# Redesigning a minibinder for an Activator of Hsp90 ATPase homologue

The target is the Activator of Hsp90 ATPase homologue 1/2-like C-terminal domain-containing protein from Ignavibacteria.

Target sequence: MSNELIVKKEIILNAAPAEVWDALTNPEKTKFYMFNCKVVTDWKVGSPIVWEGAEDGKEYVKGNVLKFEKDKLLEYITFDPNSVTKDDPDNHLSVNMQLVPEGNKTLLKITQGDFSKISDAQKRYDETILGWEYALGGLKKLIDG

Starting binder sequence: MKKKKSKNPDEFKDFEEFVEKVLEIRKDDDDEDDLPELFLEDFGIPPEAGEIIEKVYKRYKKQ

Predicted complex (target, then binder):
């Protein structure tokens, strides 16, 4: 079977899917847990998505929306626009976020990958796990208080 | 009551711990002088956080 390197993270949030969804898609909320970056996009499938520094306006991550099902599922591809390999599709990663209602709470499932084809695959995979742990800790503080 | 951005010591400690863990992954890289910018390619970190990253990086390089 394939040697995939896919980050998989889950977290329980003490809010309904609609509130969690707003925190995932609202640029004024993403800046508090996604490394001071605002998500900038119209969320139409195929449209550009940019993670923009809230203070400097710089484009730190770019990509395109792949899926958008309000309160349920979003998916987008990512690449570093400042990287010399930005135009190589093998260095593009996809991020998938799925919301599963659990009573008055939400189970958020996140995947990102596949890191197996990119340079420094294992190290970037390990760094990305740490990045999500930090970001999701911030998201939980934002949602749960 | 909504909390505003604050200078909580624990908040910076958590971010410094994150940076230290990422640097540990890269500790065996022989020639990476640009680690603060490079290790964050998949997330992007704005310049105001960069001073904390550089502080942690300099501390880590002294090991």

All structures and binding effects described here are computed predictions that only experiments could confirm.

1. D42K+P47E was predicted to be neutral, so the starting sequence remained the working design. Asp42, in the binder's second helix, had formed a salt bridge with target Arg124, and Pro47, in the third, had rested against target Asp56. The binder shifted, and its new side chains only grazed the target, suggesting that neither original contact was indispensable.

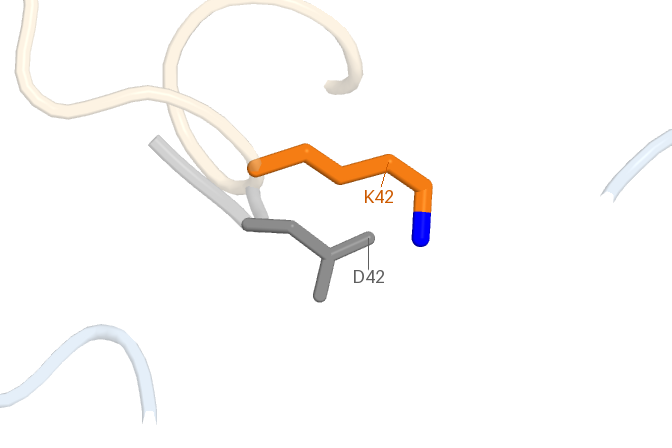
D42K, with the old binder overlaid on the new pose, the old side chain gray and the new one orange; target residues, blue elsewhere, are too distant to appear. The close-ups each come from a single predicted structure, whose polar contacts are dashed; the text counts only contacts that most of the models share.

2. F15R+I25V+I45M gave a poorer predicted binder and was dropped. The original residues had all made nonpolar contacts: Phe15 with target Phe35 and Tyr134, Ile25 with the target helix around Glu127, and Ile45 with target Phe35. The variant could not be placed reliably, but putting charged arginine against an aromatic patch is one plausible cause.

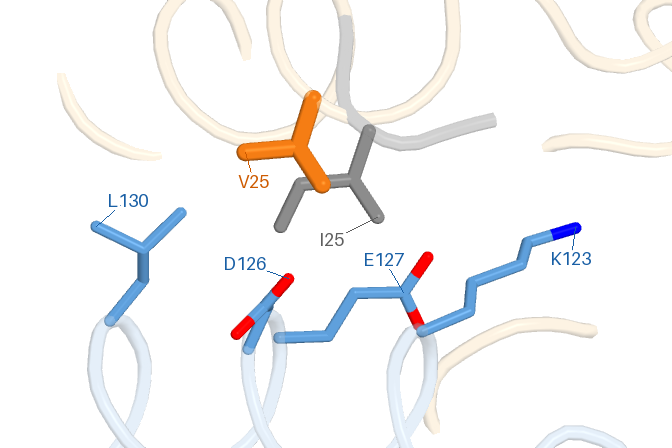
I25V beside target Lys123, Asp126, Glu127 and Leu130.

3. V22I+E41D left expected affinity about the same and was not kept. In the binder's first helix, isoleucine met target Glu127 and Leu130 just as valine had. In the second, the shorter Asp41 gave up a salt bridge to target Arg124, apparently at little cost.

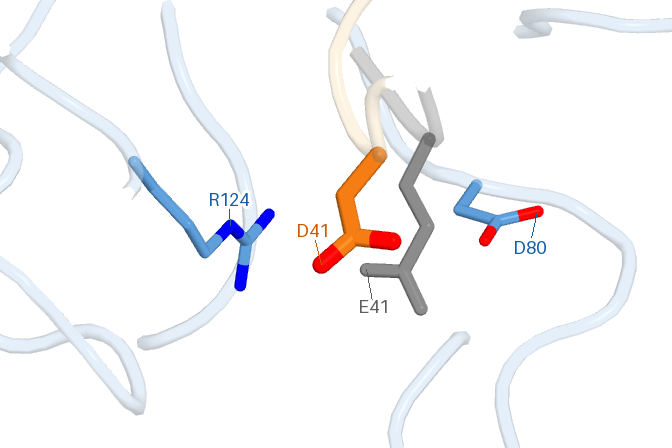
E41D with target Asp80 and Arg124.

4. D42Q+A49Y was expected to enhance affinity greatly and became the working design. Ala49, in the binder's third helix, had made no lasting contact, whereas tyrosine lay against target Phe35 and Asn36 and hydrogen-bonded to the latter's backbone. The pose shifted, and Gln42 traded the salt bridge for light contact with target Arg124 and Glu127. The added ring is an attractive explanation, although neither replacement was tested alone.

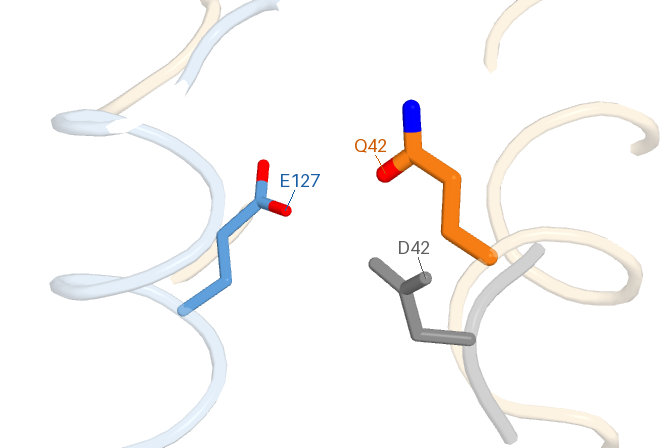
D42Q near target Glu127, with the old binder overlaid on the new pose.

5. R26Q+I45G+E48D was predicted to be strongly deleterious and was discarded. Binder Arg26 had formed salt bridges with target Asp120 and Glu127, Ile45 had covered target Phe35, and Glu48 had hydrogen-bonded to target Asn36. No dependable arrangement emerged for the variant. Removing a charge, deleting a hydrophobic side chain and shortening an acid may have weakened all three sites.

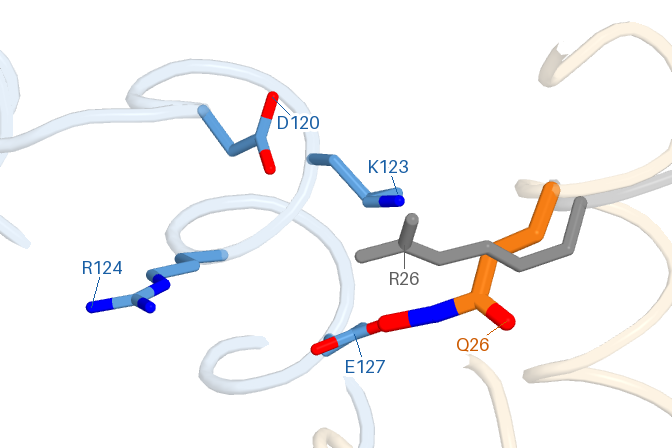
R26Q among target Asp120, Lys123, Arg124 and Glu127.

6. K21Q+P46G produced a much poorer predicted binder and was set aside. Gln21 preserved the first helix's contact with target Leu130. Binder Pro46, however, had nestled against target Phe35, Cys37 and Tyr60, a surface that glycine scarcely reached, and binder residues 47 to 49 lost contacts too. Proline probably both fills this spot and stiffens the loop leading into the third helix.

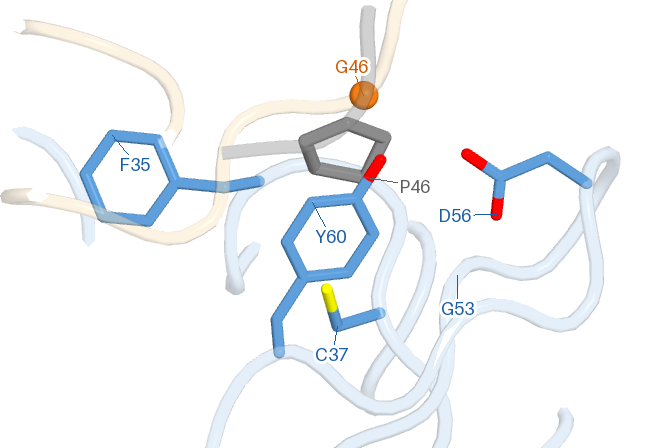
P46G with target Phe35, Cys37, Gly53, Asp56 and Tyr60.

7. P9L+D14N+I25L, all in the first helix, was predicted to be neutral and was not adopted. Leu9 stayed off the interface, and Leu25 covered much the same stretch of target as isoleucine. Asn14 still touched target Tyr134 but lost the salt bridge to target Lys141, hinting that this position did not need a charge.

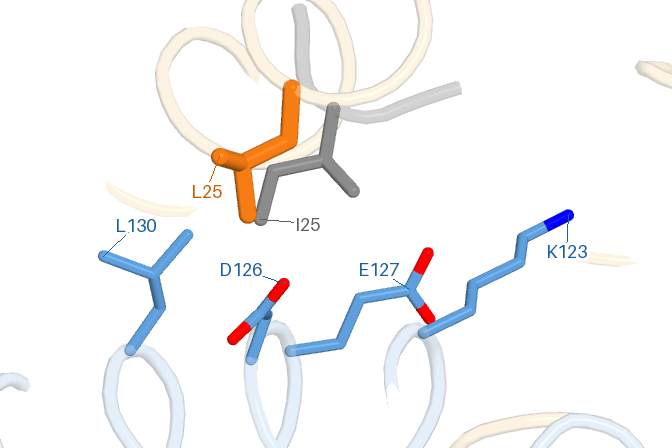
I25L alongside target Lys123, Asp126, Glu127 and Leu130.

8. E11L+E41R made a better predicted binder, and both replacements were carried forward. Neither glutamate had held a steady contact in the working design. Leu11, in the first helix, now skimmed the target around Phe32 and Tyr134, while Arg41 just reached target Asp80. Binder Gln42 also gained a hydrogen bond to target Arg124. Leucine near aromatic rings and arginine near an acid are sensible matches, but such light contacts leave the cause uncertain.

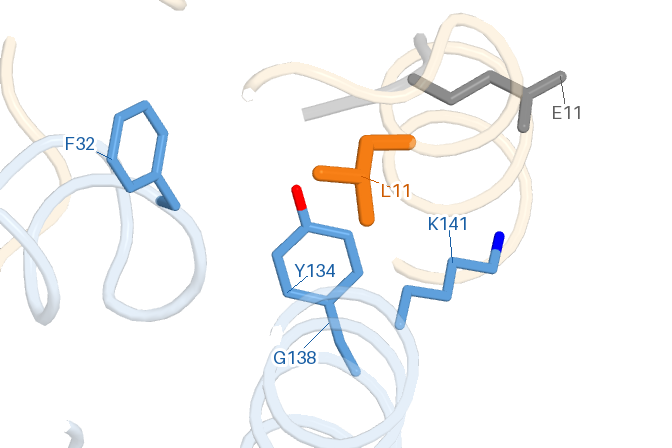
E11L near target Phe32, Tyr134, Gly138 and Lys141.

9. K3R+R26L was expected to reduce affinity sharply and was rejected. Position 3 stayed clear of the target with either side chain. In the first helix, Leu26 still touched target Lys123 but could not reproduce arginine's salt bridge to target Glu127, and binder Gln42 lost its hydrogen bond to target Arg124. The missing positive charge at 26 is the likelier cause.

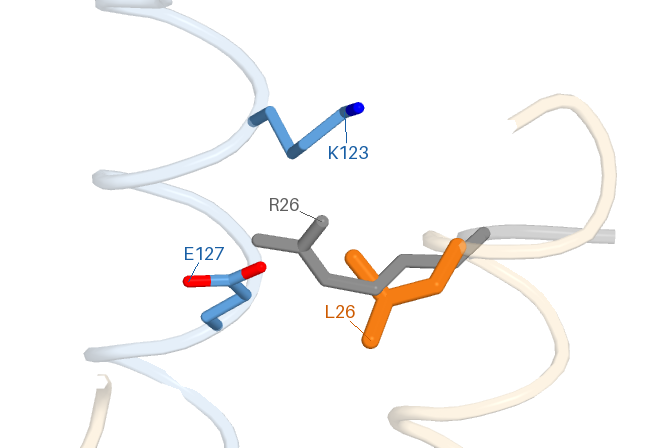
R26L with target Lys123 and Glu127.

10. With N8S+L11Y, predicted affinity hardly moved, and the working design stood. Ser8, in the binder's opening loop, reached target Lys140, Tyr11 met target Glu133, and binder Phe12 joined the interface. Meanwhile, binder Asp14 lost its contacts and Tyr49 its hydrogen bond, so gains and losses may have cancelled.

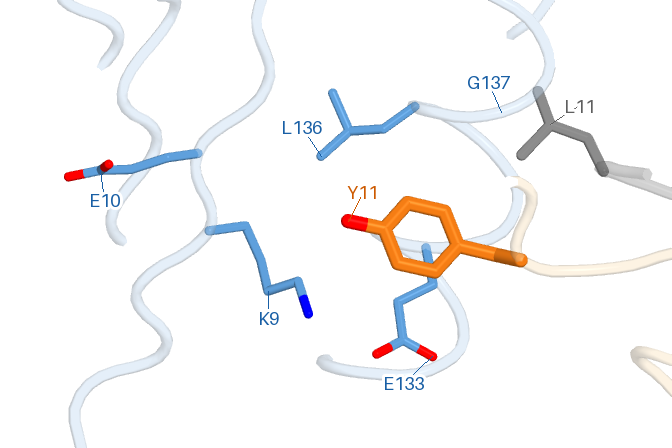
L11Y with target Lys9, Glu10, Glu133, Leu136 and Gly137, the old binder overlaid on the new pose.

11. K2F+D14A+L38H was predicted to be beneficial and became the working design. In the second helix, His38 hydrogen-bonded to target Glu127, an interaction leucine's side chain cannot make. Ala14 stayed against target Tyr134 without the salt bridge to Lys141, and Phe2 found no regular partner. Binder Leu11 also settled against target Phe32 and Lys141, and Arg26 regained a salt bridge to target Asp120. The benefit may have been shared among these changes.

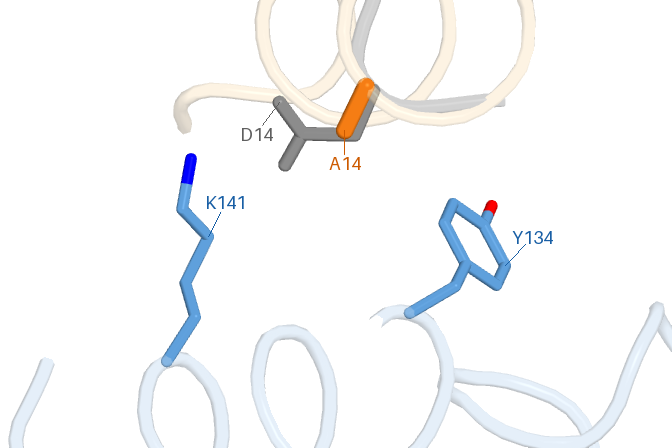
D14A beside target Tyr134 and Lys141.

12. D28E+E48V was expected to reduce affinity and was not retained. Binder position 28 lay outside the interface before and after. Glu48, in the third helix, had hydrogen-bonded to target Asn36 and leaned on target Glu55, while valine merely brushed the latter. Those contacts seem to have been worth more than relief from two neighboring negative charges.

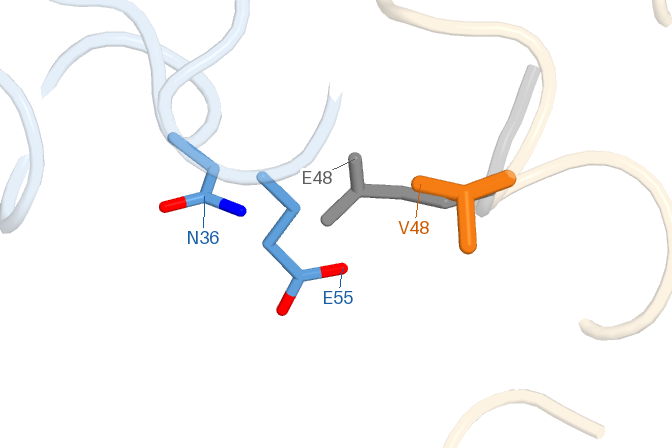
E48V with target Asn36 and Glu55.

13. The variant K3N+D29E+Y60F was neither a better nor a poorer predicted binder, and it went no further. The binder's positions 3 and 60 had no stable target partners in either form. At the end of the first helix, Glu29 kept aspartate's salt bridge to target Lys123, although it also approached the negative charge of target Asp120.

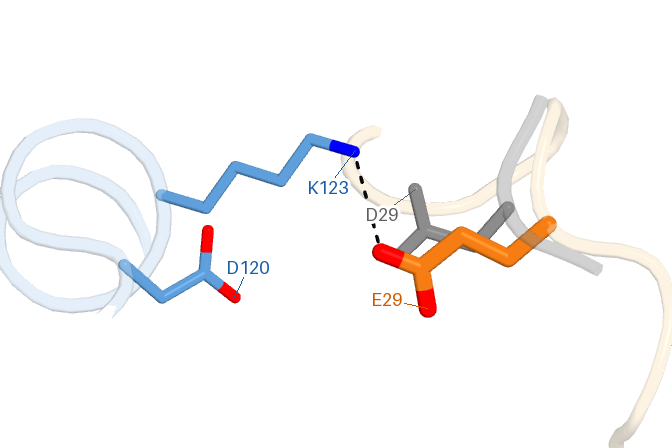
D29E near target Asp120 and Lys123.

14. K4L+D10E+D30L was expected to enhance affinity, and all three replacements entered the working design. In the first helix, Glu10 kept the salt bridge to target Lys141 and also lay against that residue, plausibly thanks to its extra carbon. Of the two loop leucines, Leu4 grazed target Tyr134 and Leu30 stayed off the interface. Binder Phe2 gained contact with target Asn36, and Leu11 with target Tyr134, so several small adjustments may have added up.

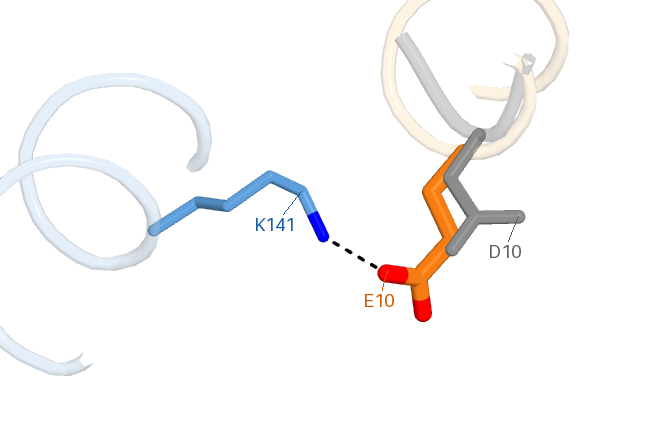
D10E beside target Lys141.

15. K7D+D28E+K55E was predicted to be neutral and was left behind. None of these binder positions engaged the target before or after, which probably explains why a considerably more negative surface was tolerated.

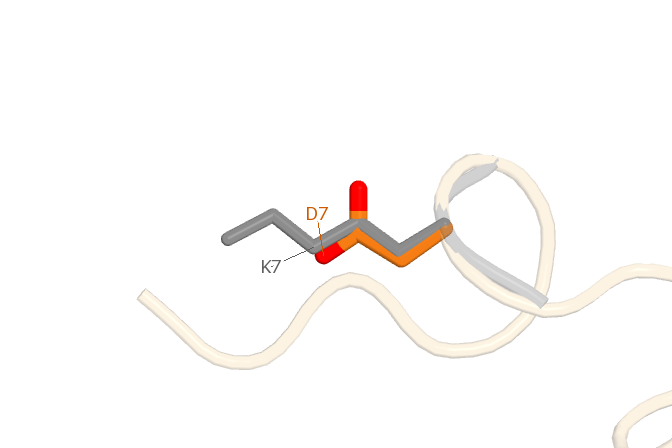
K7D, with no target residue near enough to draw.

16. K7D+K13E brought no appreciable change in expected affinity, leaving the working design intact. Both charge reversals, one in the opening loop and one in the first helix, fell outside the interface. Binder Arg41 lost a hydrogen bond that it had by then formed with target Asn82, suggesting that this bond mattered little.

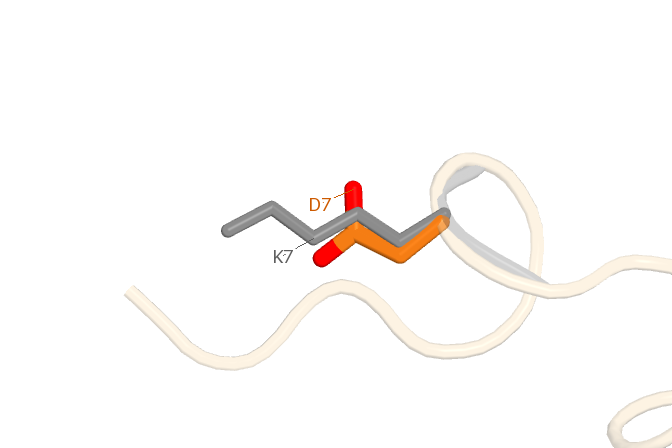
K7D on the binder, without any target residue in drawing range.

17. V22E+P47V was predicted to be deleterious and was dropped. Binder Val22 had rested against target Glu127, so glutamate there pressed two acids together. Val47 exchanged proline's close fit against target Tyr60 for a backbone hydrogen bond, and binder His38 lost its bond to target Glu127. Charge repulsion is a likely contributor, especially since isoleucine had been tolerated at 22.

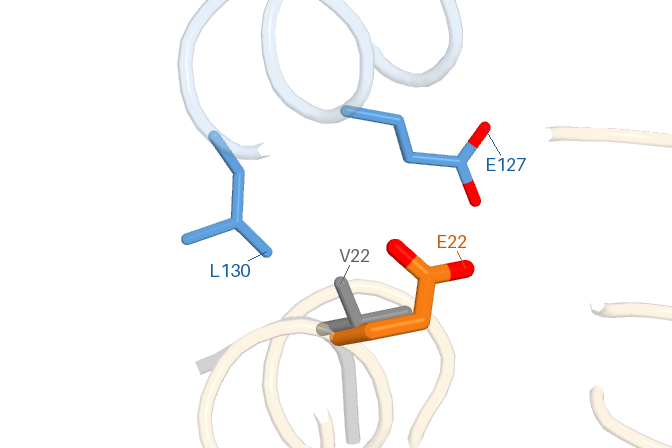
V22E with target Glu127 and Leu130.

18. For S6E+D29E, the predicted effect was neutral, and neither replacement was kept. Loop position 6 remained out of contact. Glu29 lay more closely against target Lys123 but had the same charged neighbors as aspartate, pairing with that lysine while sitting near target Asp120. Either acid appeared to serve.

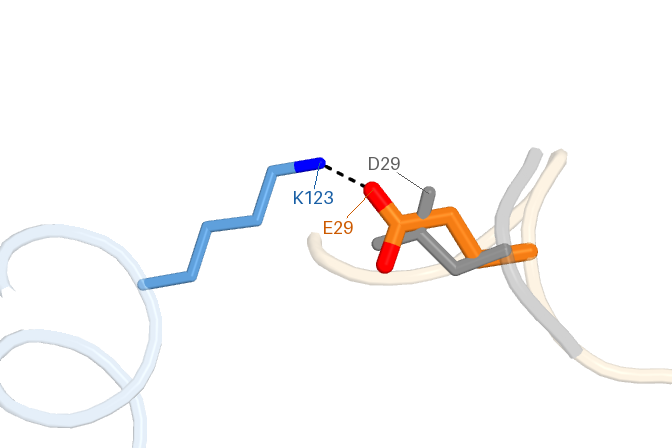
D29E next to target Lys123.

19. L11H+Q42L yielded a far poorer predicted binder and was rejected. In the working design, Gln42 hydrogen-bonded to target Thr128 and to both the side chain and backbone of target Arg124. Leucine still touched Arg124 but made none of those bonds. His11 gained a hydrogen bond to target Tyr134 while losing leucine's contact with target Phe32. The lost glutamine network is the more obvious explanation, though histidine may have contributed.

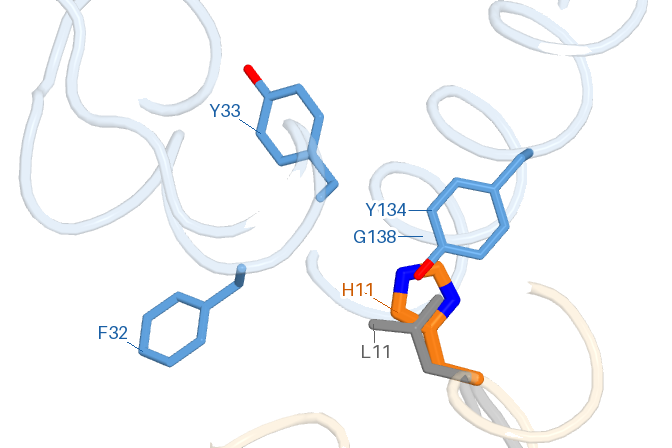
L11H among target Phe32, Tyr33, Tyr134 and Gly138.

The best design overall was variant 14, carrying K2F+K4L+D10E+E11L+D14A+D30L+L38H+E41R+D42Q+A49Y. It was a far better predicted binder than the starting sequence, and its interface was modelled with confidence.

Final binder sequence: MFKLKSKNPELFKAFEEFVEKVLEIRKDDLDEDDLPEHFLRQFGIPPEYGEIIEKVYKRYKKQ

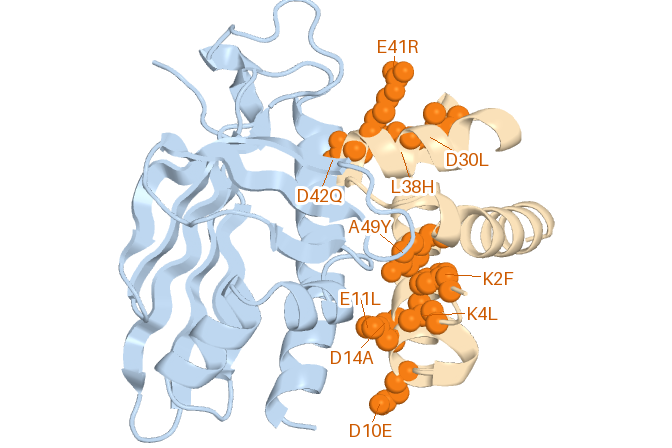
The final complex, with the target pale blue, the binder pale orange and side chains that differ from the start shown as orange spheres.

Against this target, the predictions favor hydrophobic coverage of the aromatic surface formed by its Phe32, Phe35, Tyr60 and Tyr134. The binder supplied this with Leu11, Phe15 and Phe18 in the first helix, Ile45 and a rigid Pro46 in the loop, and Tyr49 in the third helix. At the edges, the favored design used glutamates at 10 and 48 to reach target Lys141 and Asn36, respectively, while alanine sufficed at 14.

Along the target's charged stretch from Asp120 to Thr128, the predictions favor matched polar partners: arginine at binder position 26, hydrogen-bonding histidine at 38 and glutamine at 42. Aliphatic residues at 22 and 25 and either acid at 29 fitted alongside them. Because replacements always came in groups, these preferences for individual positions remain inferences.

The predictions argue against putting a charge at binder position 15, an acid at 22, leucine at 26 or 42, glycine at 45 or 46, or a short nonpolar residue at 48. Charge changes away from the interface, as at 7, 13 and 55, are expected to matter little.